# Fitting a minibinder to a Bacteroidota heme oxygenase

A tryptophan marks one side of the binding site on this heme oxygenase from Bacteroidota. Beside it runs a helix bearing glycines, leucine and isoleucines, with lysines and arginines around the edges. The binder is a 64-residue minibinder with two helices joined by a loop. All structures and binding effects here are model predictions, and experiments might show something different.

Target: MVLEKVRLATAENHQYLEAQLLPYLEHIDTKDQYGTLLNAFYGYIHPVQELIHSNIDTTVVPDIQKRRNAALILGDLDSLGLPLSNERSTSLPAISDHASAMGALYVLEGSTLGGKIISKKIADRLNITEGLLFFRGYGSETGPMWKDFTQYLEHPANQEHAEKLAYTASETFRLFGTWFENQLSIVKQS

Starting binder: EDEDESEEEQYKLLFKFVFWLPDIFDEYSEEFEKYFSGDDELTDEEIKELAALVRRILRRRRRQ

A model of the two together, with the target as the first chain:
Amino acid sequence: MVLEKVRLATAENHQYLEAQLLPYLEHIDTKDQYGTLLNAFYGYIHPVQELIHSNIDTTVVPDIQKRRNAALILGDLDSLGLPLSNERSTSLPAISDHASAMGALYVLEGSTLGGKIISKKIADRLNITEGLLFFRGYGSETGPMWKDFTQYLEHPANQEHAEKLAYTASETFRLFGTWFENQLSIVKQS
Amino acid sequence: EDEDESEEEQYKLLFKFVFWLPDIFDEYSEEFEKYFSGDDELTDEEIKELAALVRRILRRRRRQ
């Protein structure tokens, strides 16, 4: 199964990304800190998604237009009165065909289940009801959207190039982690 | 039993598994369904229930 191959290939770099993100999440206390988190996500996911959308085969992923888009972060920042950073990652995974786009998309889609939990923590900690669209993601459709994605992941086109898909997914995690290491700090977050 | 876990302890547990949730969801989908296919947002009770569910799954996996 492609899903198992990708999970095994990405385990180490997945842990690396977790090590950069989770300490920041545990210590979020202010809207400014949340704005930093949103901007860190946008600065990486936005350029990655542009590469995905330029390369994905829409017959393999027929619902790509319904998939969570980093543009939601723009609305979230605006609703909270927070500025959009101009900083963007220039160290991006190599996305040049469907297989590489699919590998990067795996990373973005896999994060939506955890996003629902993140959304709840932020809402409670900051006592806000707006600015949560990106992390809320698919809301009530989170489970169904993930199940549909895992079916697309097993498409014959993806099985044929599963090694490239898995490699790109792993690189997507790694470069996300190095970007977060640069953009997030647990010691001082104004 | 009244093991009143703090919300911080519940989230610490859940965040350790946030990137493993896709795998756990696929294996235990009936148990996770109400949290990811129901309402748009999770409640305080649902966070507590999810933490307990993850803890139970960890115990089950140790026995396998």

Each variant is built from the reference, meaning the best design so far, and compared with it. Replacements are always in the binder.

## The loop between the helices

Once L42→R/D44→L is made, the binder is predicted to grip the target far more loosely than the reference does. In the starting design, L42 rests against the target's K116, I117 and K120, and D44 forms a salt bridge with K120. The variant cannot be placed reliably on the target. An arginine facing lysines is a plausible cause, though the replacements are not tested separately.

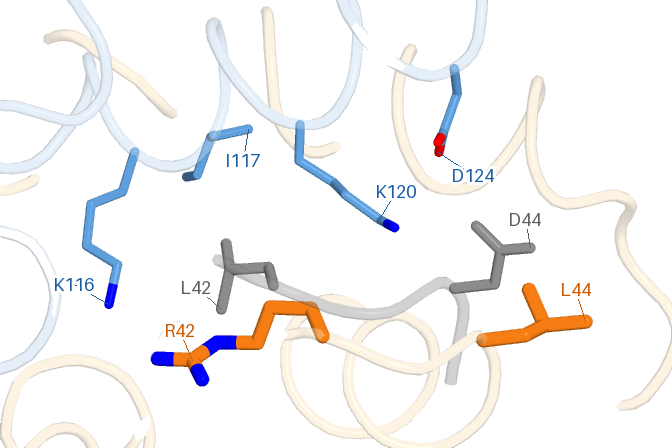
L42→R/D44→L near target K116, I117, K120 and D124, with old side chains gray, new ones orange and target residues blue. Here and below, any dashes link polar atoms that lie close in one sampled model; the text counts only contacts that most of the models share.

The S37→R variant should bind about as well as the reference. Serine only grazes the target's S140, G143 and P144, and arginine only grazes S140. Polar contacts appear elsewhere while binder F36 loses some of its own, with no net benefit.

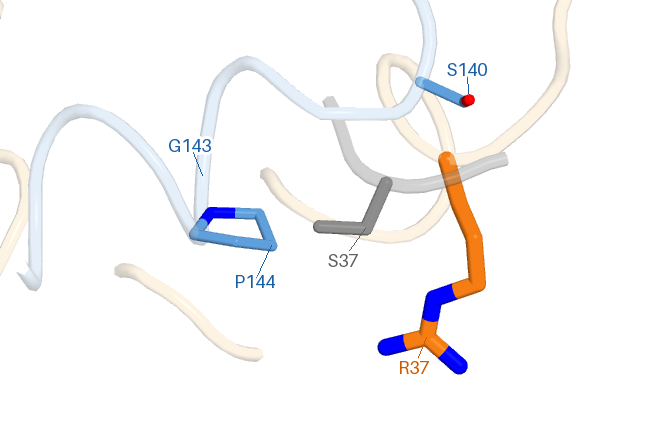
S37→R beside target S140, G143 and P144.

The G38→S replacement seems to do nothing for predicted binding. This loop glycine hardly reaches target S140, whereas serine hydrogen-bonds through its backbone to target K116. Binder D39 and D40 also gain hydrogen bonds, perhaps offset by lost packing at binder P22, F25 and F36.

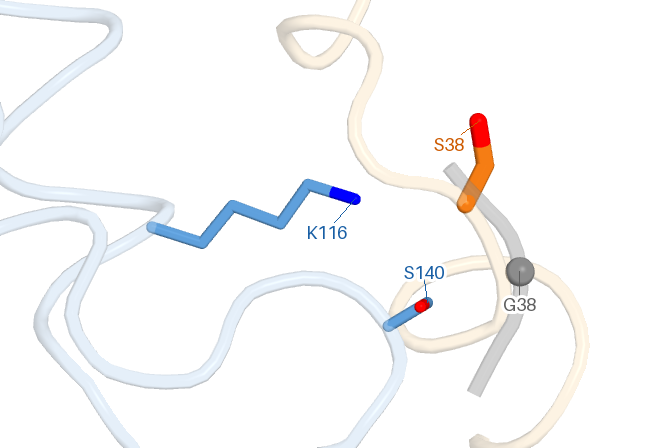
G38→S with target K116 and S140.

## Along the helices and the charged rim

Built from the starting design, V18→I/Y35→F is predicted to be the stronger binder. Both residues lie in the first helix. V18 sits against target G114, and the longer isoleucine also reaches I118, while position 35 keeps its backbone hydrogen bond to target K116. Binder L50 now meets target I117 too. Fuller hydrophobic packing may explain the gain, but neither replacement can be credited alone. Both carry forward into the new reference.

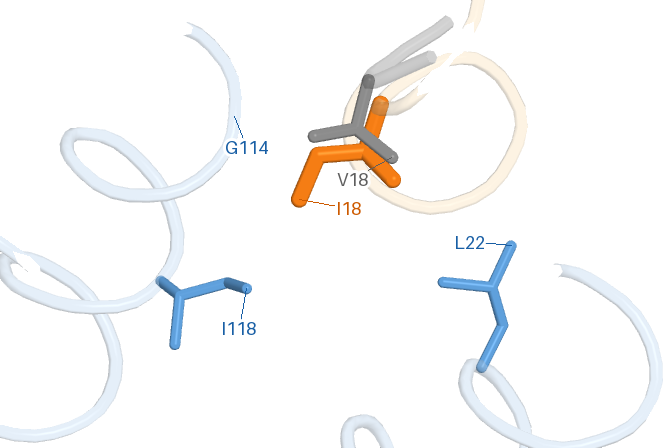
V18→I among target L22, G114 and I118.

In a word, the prediction for D44→Y is neutral. At the start of the second helix, aspartate pairs with the target's K120 but also lies near its negative D124. Tyrosine only brushes K120, so an attraction and a repulsion disappear together and may cancel.

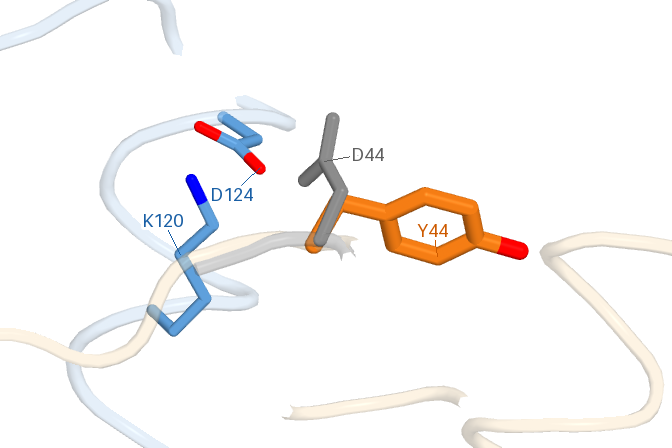
D44→Y near target K120 and D124.

With D44→Q, the computed outcome for binding is no change. Glutamine likewise gives up the salt bridge, making only faint contact with target K120 and D124. The bridge appears dispensable, which casts more suspicion on L42→R in the earlier pair.

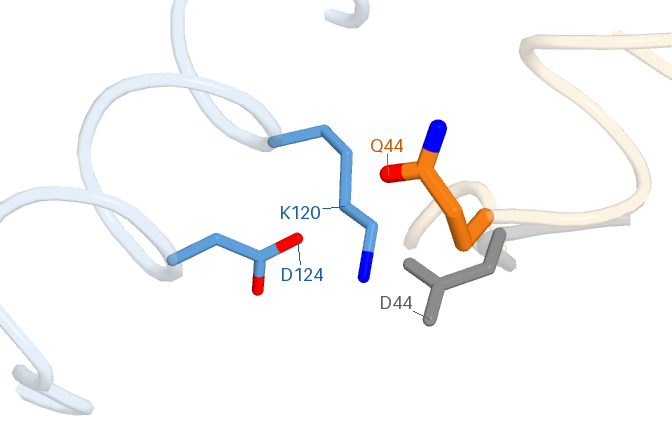
D44→Q near target K120 and D124.

Once F19→R is made, the binder is expected to hold the target about as tightly as the reference does. In the first helix, F19 lies against the target's H14, L17, E18 and L21. Arginine trades the leucine contacts for target Q15 and a salt bridge with E18. This partly polar patch seems to accept either chemistry.

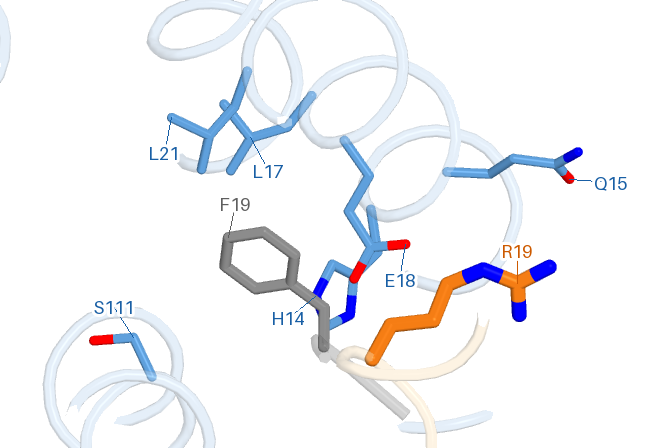
F19→R with target H14, Q15, L17, E18 and L21.

The F35→E/E41→D variant should bind less tightly than the reference. E35 loses the backbone bond to target K116 and finds no lasting partner, while the shorter D41 in the loop keeps the salt bridge to target R136. Binder F36 also loses its backbone bonds to target T142 and G143. A disturbed helix end could be responsible, although the pair leaves the cause open.

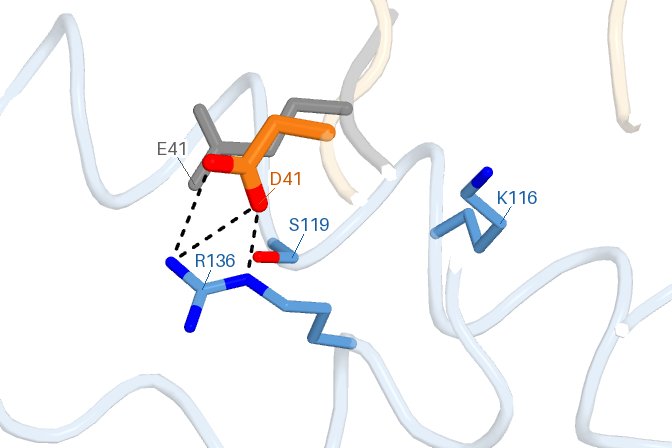
E41→D with target K116, S119 and R136.

The F25→Y replacement seems to help predicted binding. From the first helix, phenylalanine contacts the target's L113, G143, W146 and K147, and tyrosine retains only L113 and W146. Binder D40 gains a hydrogen bond to target S140, while binder D23 loses a salt bridge to target R7. These contacts do not clearly explain the gain. Y25 joins the reference.

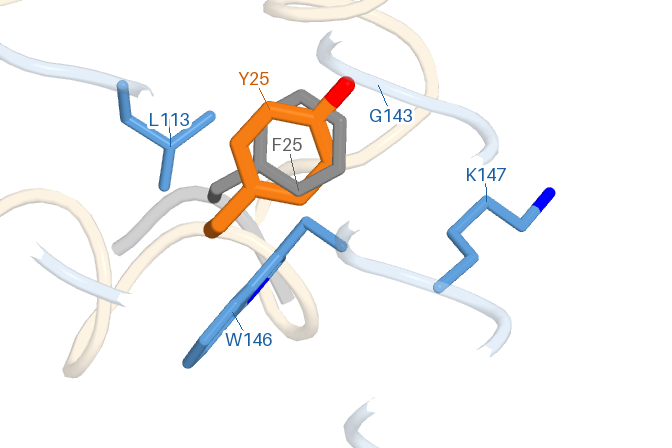
F25→Y with target L113, G143, W146 and K147.

## The end of the first helix and the adjoining loop

Made from this reference, K16→V/F36→L is predicted to be the much weaker binder. Position 16 is marginal to the interface with either residue. F36, however, nestles against the target's L113, K116 and T142 and bonds backbone to backbone with T142 and G143. Leucine makes only glancing contacts, and binder G38 and D39 lose their backbone bonds to target S140. Loss of the ring is the likelier cause, though it is not isolated here.

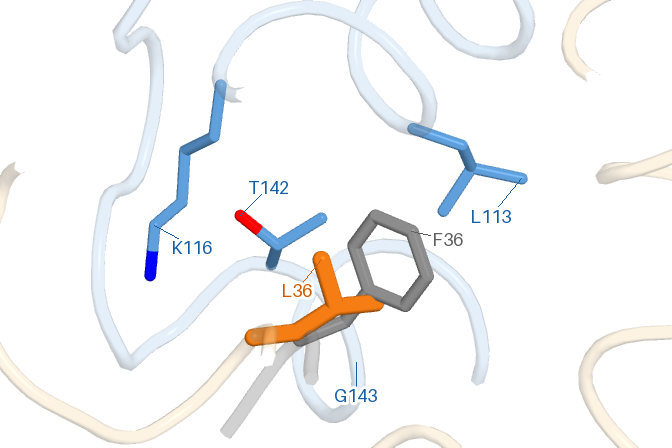
F36→L with target L113, K116, T142 and G143.

The short verdict on D40→V/L50→Y is much worse predicted binding. Loop residue D40 hydrogen-bonds to target S140, which valine gives up for a backbone bond to target K116. In the second helix, Y50 touches target I117 as leucine does. Binder F36 loses its packing with K116 and its backbone bonds to target T142 and G143. Either the missing carboxylate or the added bulk could be shifting the binder.

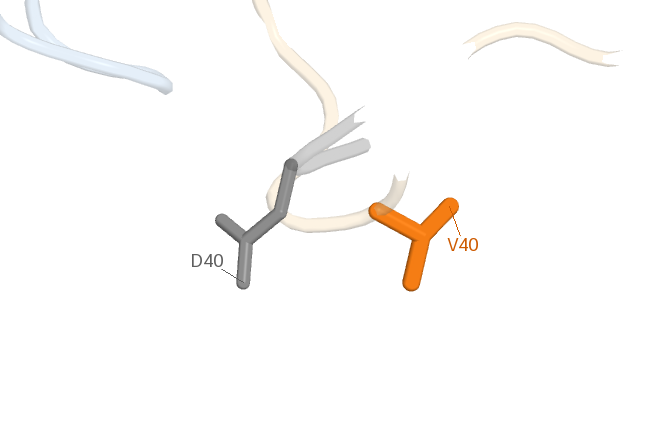
D40→V, with the old binder laid onto the new pose and no target residue close enough to draw.

With F36→Y, the modelled outcome for binding is a decline. Tyrosine preserves the packing and adds a hydrogen bond to the backbone of target L113. However, the backbone bond to target T142 disappears, as do those from binder G38 and D39 to target S140. With leucine also failing to hold these bonds, the spot seems best fitted to phenylalanine.

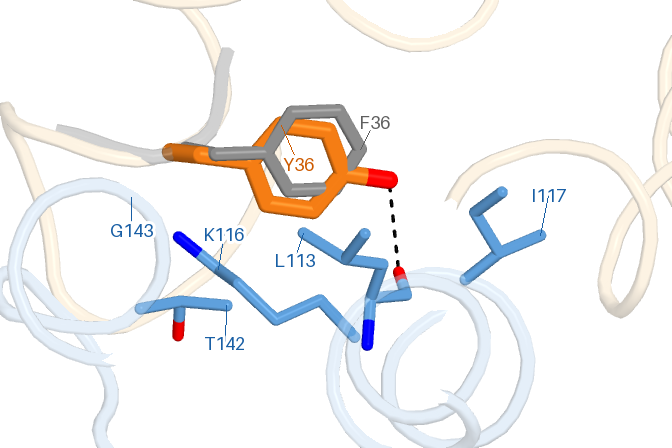
F36→Y with target L113, K116, I117, T142 and G143.

Once G38→S is made in the current reference, the predicted grip stays about the same. Here glycine has a backbone bond to target S140, which serine reduces to a light touch. That bond appears to matter little by itself.

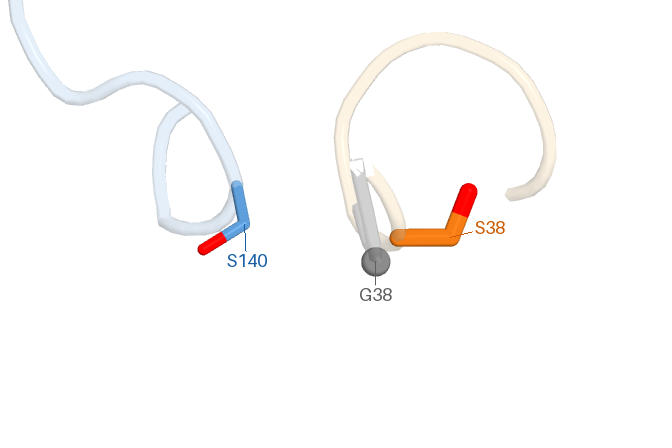
G38→S beside target S140.

## The middle of the first helix

The L21→I variant should bind as well as the reference. Leucine leans on target L113, whereas isoleucine, branched closer to the backbone, only skims target I117. The leucine contact therefore seems to be a minor one.

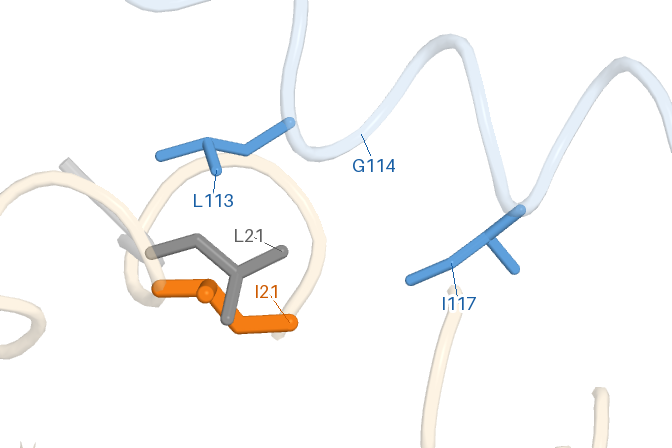
L21→I near target L113, G114 and I117.

The K16→Y replacement seems to hurt predicted binding. Lysine and tyrosine both make only slight contact with the target's E18 and L22, so the contacts do not explain the decline. Lysine may offer a longer-range attraction to E18, and its loss could also have contributed in K16→V/F36→L.

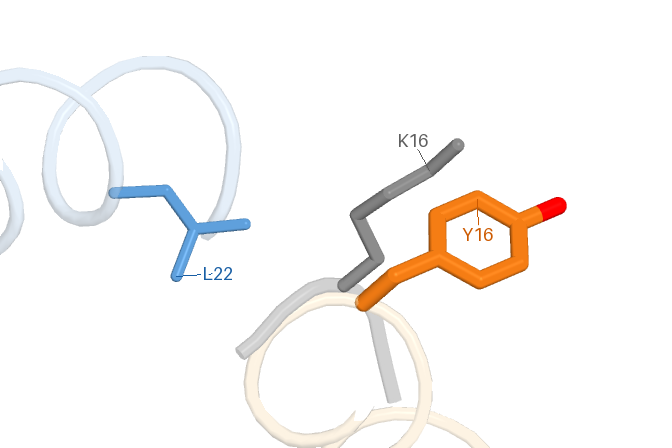
K16→Y near target L22.

Set against the reference, Y25→L is predicted to be the weaker binder. Leucine keeps target L113 but no longer reaches W146, and binder D40 loses a hydrogen bond to target S140. New salt bridges from binder D23 and D26 to target R7 do not compensate. Phenylalanine and tyrosine both reach W146, suggesting that an aromatic ring suits this position.

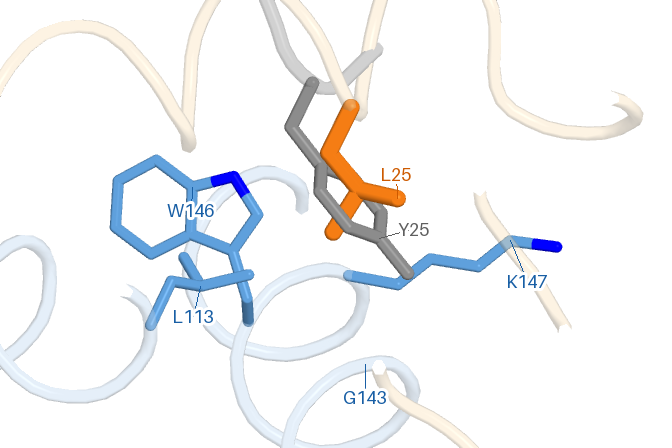
Y25→L with target L113, G143, W146 and K147.

Put in a word, the prediction for F19→G is better. Glycine gives up the packing against the target's H14, L17, E18 and L21, and the backbone hydrogen bond moves from H14 to E18. Binder G38 and D39 also lose their backbone bonds to target S140. The contacts offer no clear reason for a gain. Since arginine is neutral here, one possibility is that large side chains cost as much as they contribute in this spot, or more. G19 is carried forward.

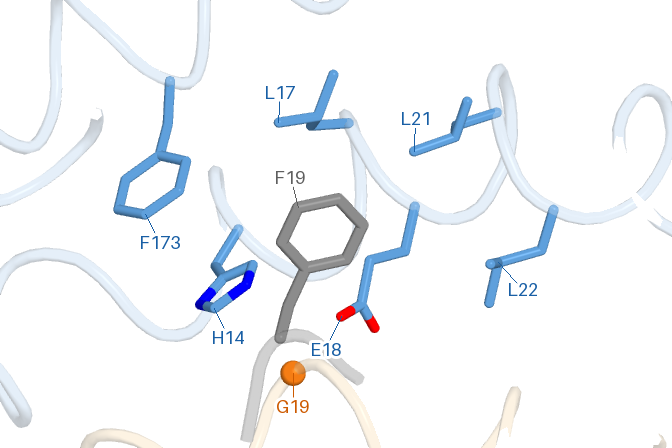
F19→G with target H14, L17, E18, L21 and L22.

With P22→V/E41→N, the computed outcome for binding is a decline. P22 fits against the target's G110, L113 and W146. Valine exchanges L113 for target Y106 and adds a backbone bond to target R7, while binder L21 also loses L113. Uncharged N41 keeps only a hydrogen bond to target R136 in place of the salt bridge. Poorer coverage of L113 or the lost charge could each be responsible.

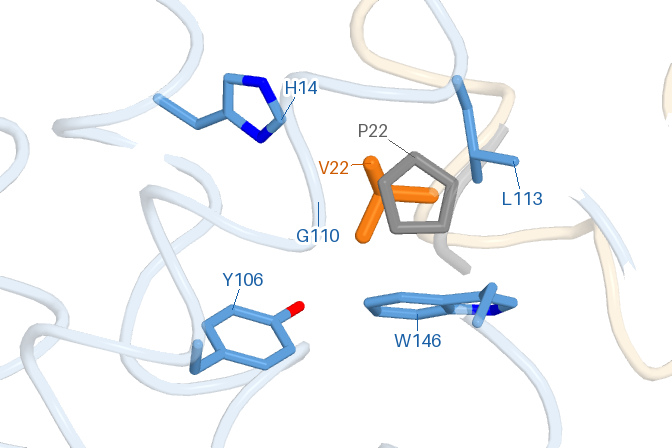
P22→V with target H14, Y106, G110, L113 and W146.

## What this target wants from a binder

The best design carries V18→I/F19→G/F25→Y/Y35→F. It is predicted to bind far better than the starting design, with a confidently modelled interface.

Final binder: EDEDESEEEQYKLLFKFIGWLPDIYDEYSEEFEKFFSGDDELTDEEIKELAALVRRILRRRRRQ

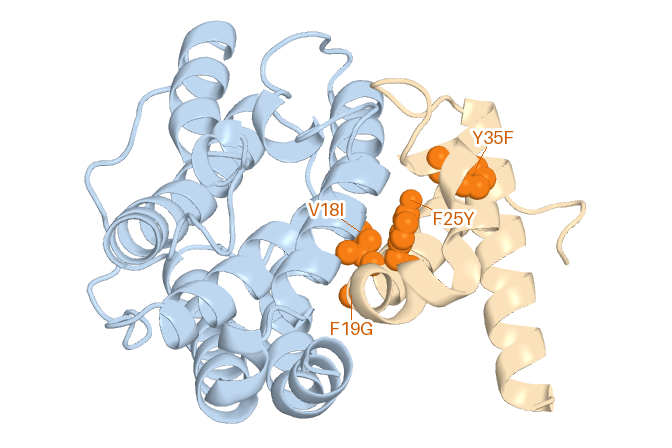
The final complex, with the target pale blue, the binder pale orange and side chains that differ from the start as orange spheres.

The predictions favor a hydrophobic face laid along the target's L113, G114, I117 and I118. Binder I18, L42 and L50 supply aliphatic side chains there, supported by Y11, L14 and F15, which are never varied. Binder P22 and Y25 cover target W146, and tyrosine does best at 25, ahead of both phenylalanine and leucine. Position 36 favors phenylalanine, with its backbone bonded to target T142 and G143. At 19, glycine does better than either large side chain tried, and at 16 lysine is worth keeping.

In the loop, the favored designs keep acidic D40 and E41 facing the target's S140 and R136, although the evidence comes only from paired replacements. Binder positions 21, 37, 38 and 44 tolerate the single replacements tried.

The predictions argue against tyrosine at 16 or 36 and leucine at 25. Less directly, they warn against charge at 35 or 42, leucine at 36, valine at 22 and extra bulk at 50. New salt bridges and hydrogen bonds are no guarantee of better predicted binding, and the variants that loosen the hold of binder F36 on target T142 never come out ahead.